Biochemist: The target is a heavy metal transporter from the Terrabacteria group, possibly a single domain of it.

Target sequence: MRKIARIENLDCAVCAAKLEKAISDIAGVNAASLNFISQRLSLDINDAEYASAVEKIHKVAKKLEPDCVIKGL

Starting antibody Fv: VH: EVQLVESGGGLVQPGGSLRLSCAASGFTFSSSDMSWVRQAPGKGLEWVSLIRARRGTTYYADSVKGRFTISRDNSKNTLYLQMNSLRAEDTAVYYCARYKIIEDGSYFDVWGQGTLVTVSS VL: DIQMTQSPSSLSASVGDRVTITCQASQDINSELNWYQQKPGKAPKLLIYDASKLQTGVPSRFSGSGSGTDFTFTISSLQPEDIATYYCQQDDALPITFGQGTKVEIK

Backbone model:
């Protein structure tokens, strides 16, 4: 399934690229695209793994960017 | 009524400095991302700079980095652009704009009427 | 930098005509594309956001479509008040960039 979420408090391109890569590597995440300027996180997530993938996305974001906030997942 | 009013434009020599102001009213300025966009006479639009409401992070076009500084004073509902080391190619109408982010979009939703900066000897 | 190339640079059409403007991004920008109208002597005004979504208060004769690199802006029936220059704009990456503009005139 495709999802569009908002991601706040992420203000640099290098930080955004590292987080995008980490999210795209999560099992069940088929694709991830992160735009820190428009604060958009676009995801393609395997339906069967959705709940697990969302939990891991939040954990990865908290670990790599403790101040960032993801909304709409 | 949401309104943005720019001021401070004028004629300045190359190498000179000028500070633009943008007075905001009719919305919560302190929670709004703000931007400067310019338009050289008879030309298209060029993004100049953006400042975040939260945390105050700033971003610049390469053509102005190191010469221009965007800032805000939330107590005065005012956005600023300090322009130093001005060049002829900086000649433009400078627009103040609000950068809006909603659930399914992001865009410049409110613009002022602009202030003209002319850099000429 | 993401270059935004609009076509045509200018056009003339009659009242009631269908007008189409294209915008091509130099790389994939998903749907992070907006369209603005600028009437002579005025500030730009947002018409379309997220490639295809109509801003509140904008007449339904305006529409947008596309994703990736190729985008289209359409006026279904040109009106006299639509004389303006139209700009596409991306915010997928810094720097934020605009197309060079398309001037629309009534013949």
């Amino acid at each position: 399934m495709r999802k569009i979420a908002r991601i706040e408090n992420l203000d640099c391109a290098v930080c955004a690229a590292k987080l995008e890569k980490a999210i795209s590597d999560i099992a069940g995440v088929n694709a991830a695209s992160l735009n820190f300027i428009s604060q958009r996180l676009s995801l393609d997530i395997n339906d069967a793994e959705y709940a697990s993938a969302v939990e891991k996305i939040h954990k990865v974001a908290k670990k790599l960017e403790p101040d960032c906030v993801i909304k709409g997942l | 009524e949401v309104q943005l009013v720019e001021s401070g434009g004028g004629l300045v020599q190359p190498g000179g400095s000028l500070r633009l102001s943008c007075a905001a009213s009719g919305f919560t300025f302190s929670s709004s991302d703000m931007s400067w966009v310019r338009q050289a006479p008879g030309k298209g639009l060029e993004w100049v700079s953006l400042i975040r409401a939260r945390r105050g992070t700033t971003y610049y076009a390469d053509s102005v980095k190191g010469r221009f500084t965007i800032s805000r004073d939330n107590s005065k509902n005012t956005l600023y652009l300090q322009m130093n080391s001005l060049r002829a190619e900086d000649t433009a109408v400078y627009y103040c704009a609000r950068y809006k982010i909603i659930e399914d979009g992001s865009y410049f939703d409110v613009w002022g009427q602009g202030t003209l900066v002319t850099v000429s000897s | 930098d993401i270059q935004m190339t609009q076509s045509p640079s200018s056009l003339s059409a009659s009242v009631g005509d269908r007008v189409t403007i294209t915008c091509q991004a130099s790389q994939d920008i998903n749907s992070e594309l907006n369209w603005y109208q600028q009437k002579p002597g005025k500030a730009p005004k947002l018409l379309i956001y997220d490639a295809s979504k109509l801003q509140t208060g904008v007449p339904s004769r305006f529409s947008g479509s596309g994703s990736g690199t190729d985008f289209t802006f359409t006026i279904s029936s040109l009106q006299p008040e639509d004389i303006a220059t139209y700009y596409c704009q991306q915010d997928d990456a810094l720097p934020i960039t605009f197309g060079q503009g398309t001037k629309v005139e009534i013949k």

Structural biologist: Every structure and outcome here reflects how a prediction model sees the interface, and none is a laboratory measurement.

Biochemist: Numbering each chain sequentially, what does light D91L in CDR-L3 do?

Structural biologist: It is expected to help, and becomes the reference. Both side chains leave the backbone hydrogen bond to target Asn35 intact, so the local contact doesn't explain the gain. Elsewhere, heavy Tyr99, heavy Asp104 and light Asn30 gain hydrogen bonds to target Ile37, Arg40 and Ser33, respectively, while heavy Arg52 leaves target Gln39. Removing a charge may let the surrounding loops settle better.

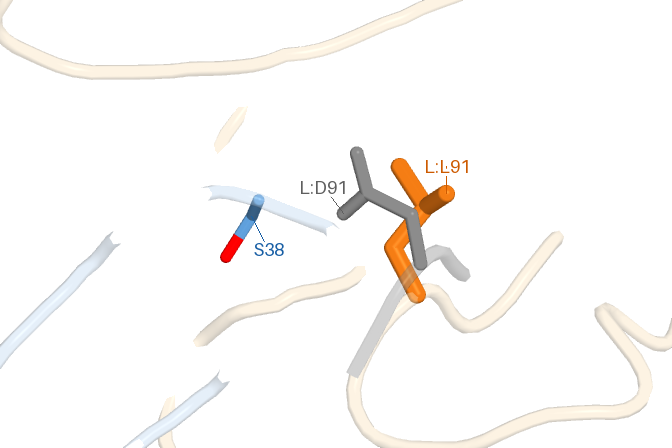
Light D91L is shown near target Ser38, with the old side chain gray, the new one orange and target residues blue. The close-ups each come from a single predicted structure, whose polar contacts are dashed; the text counts only contacts that most of the models share.

Biochemist: And light E32Y, in CDR-L1?

Structural biologist: This should help too, so it joins D91L in the reference. The glutamate hydrogen-bonds to target Asn35 and Ser38. Tyrosine gives up those bonds but lies against Asn35 and Arg40, suggesting that a broad ring suits these flat polar groups. Light Leu94 also gains contact with target Phe36, though heavy Arg52 and Tyr59 lose packing against target Ile37.

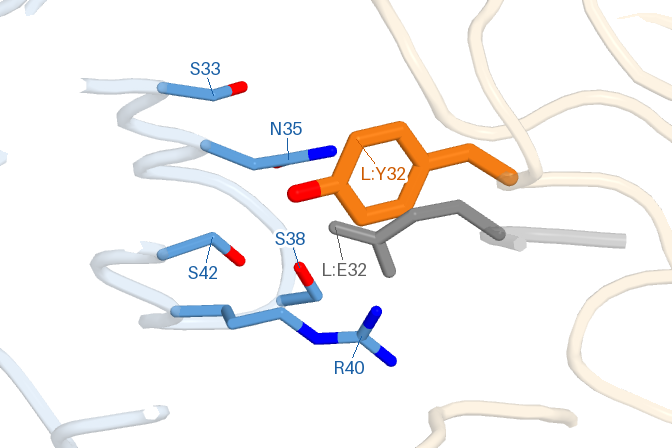
Light E32Y is shown with target Ser33, Asn35, Ser38 and Arg40.

Biochemist: What about heavy I101M, in CDR-H3?

Structural biologist: It is expected to hurt badly. Isoleucine rests against target Arg6, Ser38 and Gln39, whereas methionine misses Arg6. Both are hydrophobic, so the branched shape probably matters. A new hydrogen bond from heavy Arg55 to the target's Asn9 backbone doesn't compensate.

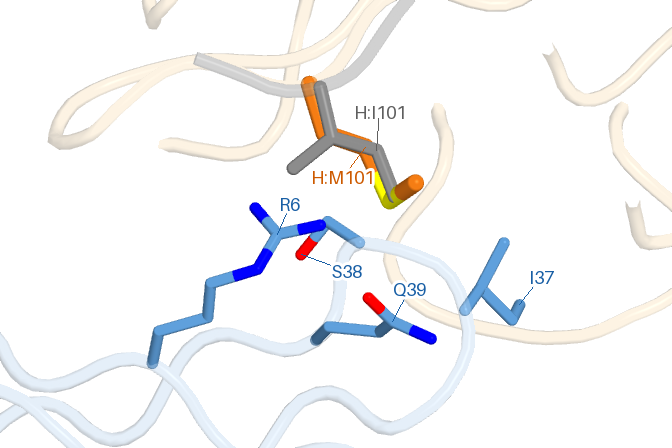
Heavy I101M is shown with target Arg6, Ile37, Ser38 and Gln39.

Biochemist: How does heavy S106E fare, in the same loop?

Structural biologist: The prediction is that it hurts a great deal. Serine sits against target Ser38, and with glutamate the model cannot place the antibody reliably. A longer, charged side chain may not fit there, but I have no trustworthy contacts to confirm that.

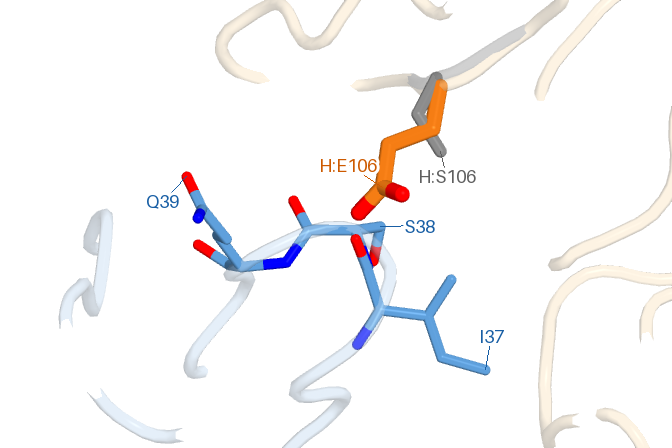
Heavy S106E is laid onto the reference pose beside target Ile37, Ser38 and Gln39.

Biochemist: What happens with light L94V, in CDR-L3?

Structural biologist: Expect it to hurt severely. Leucine covers target Phe36 and Ile37, a hydrophobic pair on a loop. With valine, the arrangement of the complex becomes uncertain. Perhaps the shorter side chain cannot cover that patch in the same way.

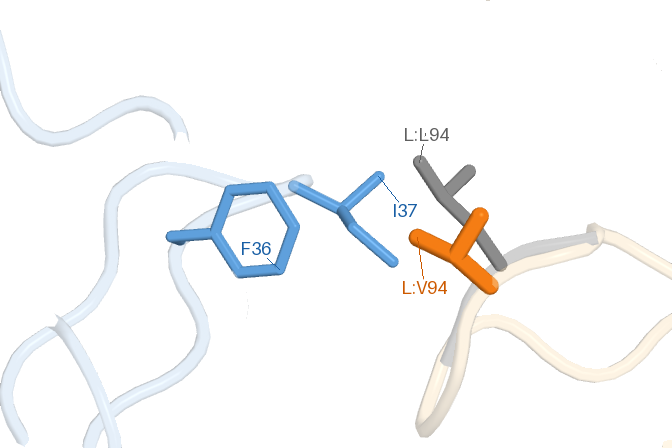
Light L94V is laid onto the reference pose beside target Phe36 and Ile37.

Biochemist: And heavy G105H, in CDR-H3?

Structural biologist: That is also predicted to hurt greatly. Glycine only grazes target Arg40, and the histidine design has no dependable binding geometry. The ring may crowd the interface, or the loop may need a backbone shape that glycine adopts easily.

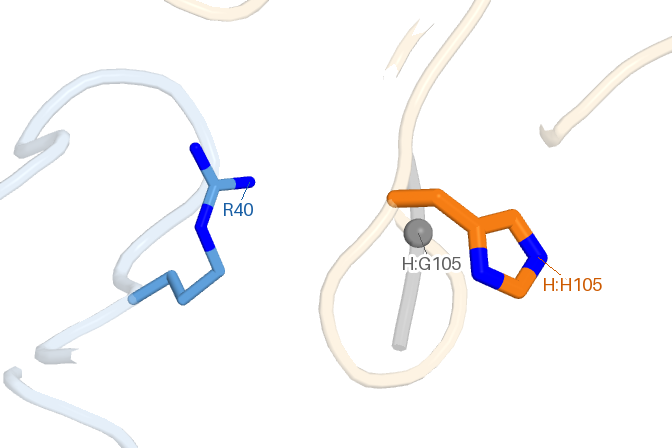
Heavy G105H is shown with target Arg40.

Biochemist: What does light N30P do in CDR-L1?

Structural biologist: It should make little difference, and the reference stays. Asparagine by now just brushes target Ser33, and proline makes no consistent contact, so there seems little to lose. Heavy Arg55 gains a hydrogen bond to the target's Asn9 backbone without changing the verdict.

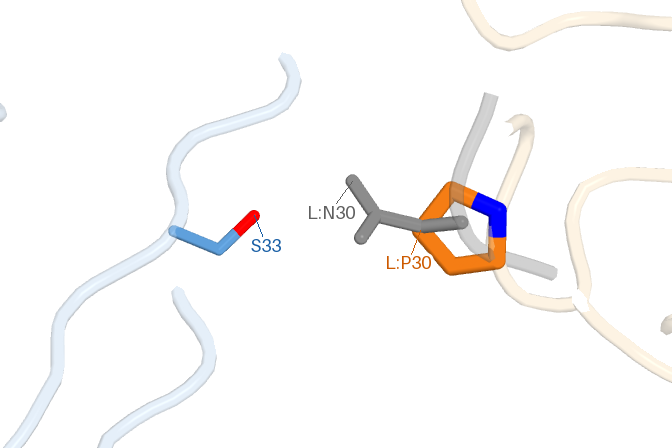
Light N30P is shown with target Ser33.

Biochemist: And light N30R, at the same position?

Structural biologist: Arginine is expected to help, and the reference now carries it with D91L and E32Y. Where asparagine merely skims target Ser33, arginine hydrogen-bonds to it and to the Leu34 backbone, and forms a salt bridge with Glu20 on a target helix. Its length and positive charge apparently bring unused partners within reach.

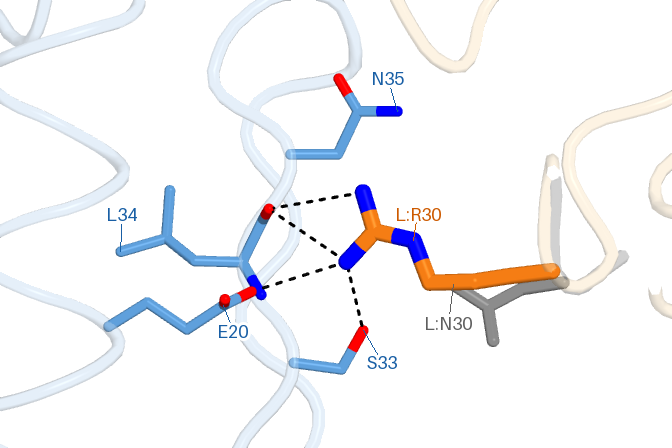
Light N30R is shown with target Glu20, Ser33, Leu34 and Asn35.

Biochemist: How about heavy I101T?

Structural biologist: This one is expected to hurt substantially. Threonine keeps isoleucine's contact with target Arg6 but loses Ser38 and Gln39. It is branched too, but smaller and more polar, so branching alone seems insufficient. Light Tyr32 picks up target Ser38, while light Arg30 loses its bond to the target's Leu34 backbone.

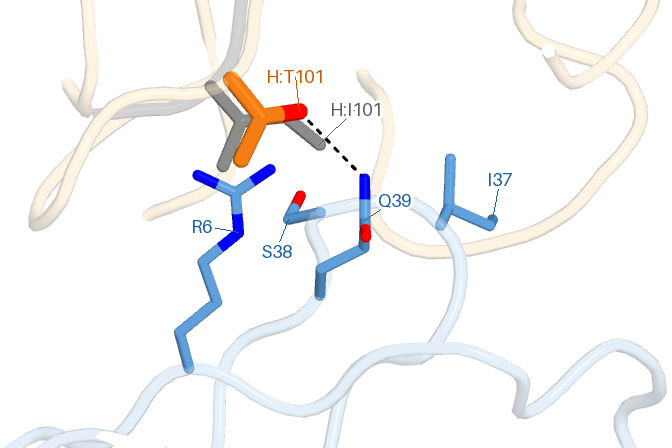
Heavy I101T is shown with target Arg6, Ile37, Ser38 and Gln39.

Biochemist: What is the outlook for light L94P?

Structural biologist: It is likely to hurt a lot. Proline still meets target Phe36 and Ile37, so its own contacts don't explain that. Heavy Tyr59 and Tyr99 lose hydrogen bonds to the target backbone at Asp11 and Ile37, although packing around Ile37 and Ser38 grows. Taken with valine, this suggests that leucine's shape helps seat the whole interface.

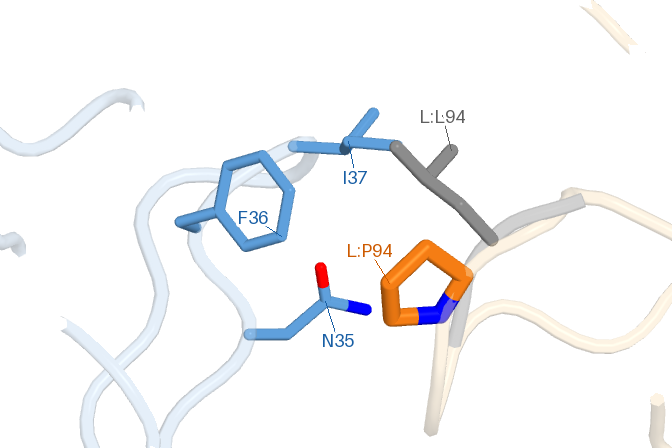
Light L94P is shown with target Asn35, Phe36 and Ile37, with the reference antibody laid onto the new pose.

Biochemist: And heavy I101P?

Structural biologist: The model expects it to hurt heavily. Proline only skims target Arg6, Ser38 and Gln39, where isoleucine fits closely. Its compact ring probably fills the space poorly and may bend the loop. Heavy Ser106 and light Tyr32 gain contacts with target Ser38, which aren't enough.

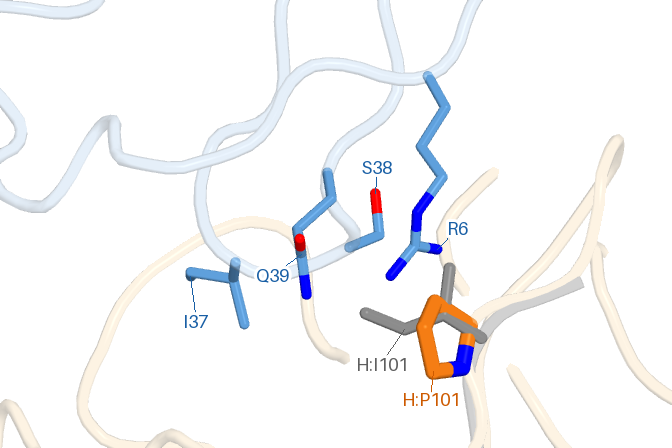
Heavy I101P is shown with target Arg6, Ile37, Ser38 and Gln39.

Biochemist: What comes of light L91P?

Structural biologist: It should hurt sharply. Leucine's backbone hydrogen-bonds to target Asn35, as aspartate's does, but with proline no convincing complex emerges. Proline restricts the backbone and lacks an amide hydrogen, so it may disrupt the loop shape behind that bond.

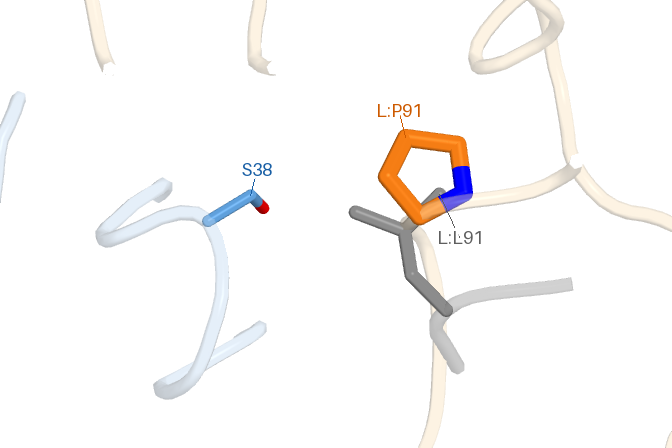
Light L91P is shown with target Ser38.

Biochemist: And heavy R52M, in CDR-H2?

Structural biologist: We should expect it to hurt considerably. Arginine hydrogen-bonds to the target backbone at Phe36 and Ile37 and leans on Gln39. Methionine is also long, but cannot donate those bonds and holds no lasting contact. Nearby, heavy Arg54 loses its salt bridge to target Glu8, so Arg52 may help position its loop.

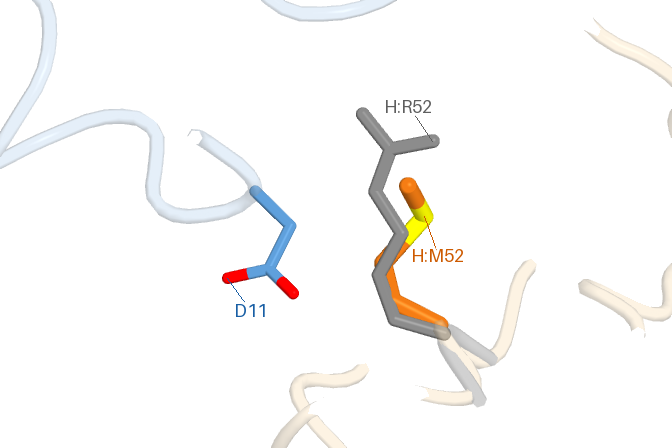
Heavy R52M is shown with target Asp11, with the reference antibody laid onto the new pose.

Biochemist: What about light Y32F?

Structural biologist: It is predicted neither to help nor to hurt, so tyrosine stays. Phenylalanine keeps the contacts with target Asn35 and Arg40 and adds Ser38. The ring appears to do the work, with the hydroxyl dispensable.

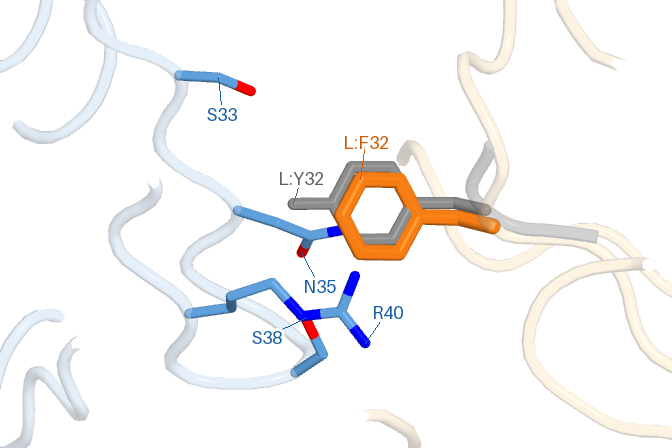
Light Y32F is shown with target Ser33, Asn35, Ser38 and Arg40.

Biochemist: How does heavy I101K turn out?

Structural biologist: It is expected to hurt, though less than the other replacements here. Lysine touches and hydrogen-bonds to target Gln39, which may soften the loss, but it abandons Arg6 and Ser38. Its charge may also sit poorly near Arg6.

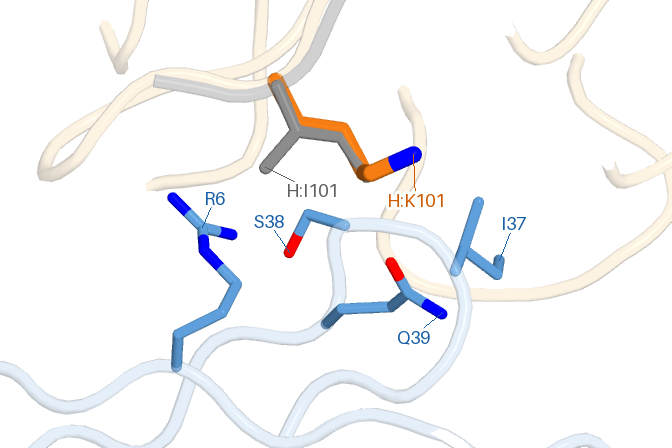
Heavy I101K is shown with target Arg6, Ile37, Ser38 and Gln39.

Biochemist: And light R30I?

Structural biologist: Isoleucine should hurt. It makes only glancing contact with target Ser33, giving up arginine's salt bridge to Glu20 and hydrogen bonds to Ser33 and Leu34. A new bond from heavy Arg54 to target Asn9 doesn't make up for that. Like asparagine and proline, isoleucine seems to lack the necessary reach and charge.

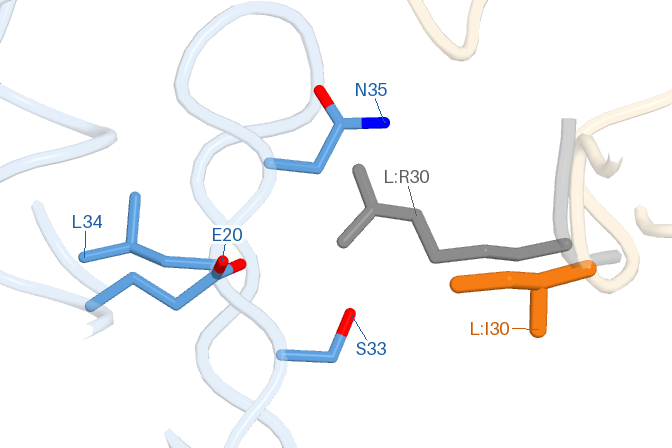
Light R30I is shown with target Glu20, Ser33, Leu34 and Asn35.

Biochemist: Which design is best overall?

Structural biologist: The one with light D91L, E32Y and N30R and an unchanged heavy chain. It is predicted to be far better than the start, with a confidently modelled interface.

Final sequence: VH: EVQLVESGGGLVQPGGSLRLSCAASGFTFSSSDMSWVRQAPGKGLEWVSLIRARRGTTYYADSVKGRFTISRDNSKNTLYLQMNSLRAEDTAVYYCARYKIIEDGSYFDVWGQGTLVTVSS VL: DIQMTQSPSSLSASVGDRVTITCQASQDIRSYLNWYQQKPGKAPKLLIYDASKLQTGVPSRFSGSGSGTDFTFTISSLQPEDIATYYCQQLDALPITFGQGTKVEIK

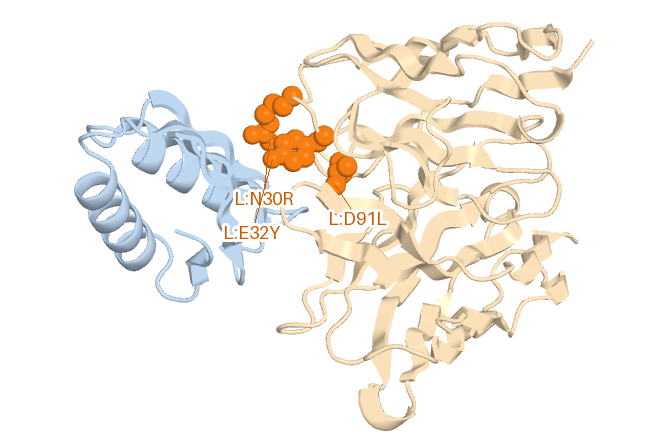
The final complex shows the target in pale blue, the antibody in pale orange and the side chains that differ from the start as orange spheres.

Biochemist: So what does this target want from a binder?

Structural biologist: The predictions favor a close fit along target Ser33 to Arg40. On the light chain, that means arginine at 30 to reach target Glu20, an aromatic ring at 32 against Asn35 and Arg40, leucine at 91 with its backbone bond preserved, and leucine at 94 over Phe36 and Ile37.

On the heavy chain, they favor Arg52 bonding to the target backbone, Ile101 spanning target Arg6, Ser38 and Gln39, and the small Gly105 and Ser106. Heavy Arg55, Thr57 and Tyr59 gather around target Asp11, and light Asp50 pairs with target Arg40, though no mutation tests those positions.

They argue against enlarging heavy 105 or 106, shortening light 94, and putting proline at light 91, light 94 or heavy 101. Even hydrophobic substitutes for heavy Ile101 and light Leu94 are disfavored, so shape seems to count as much as chemical class.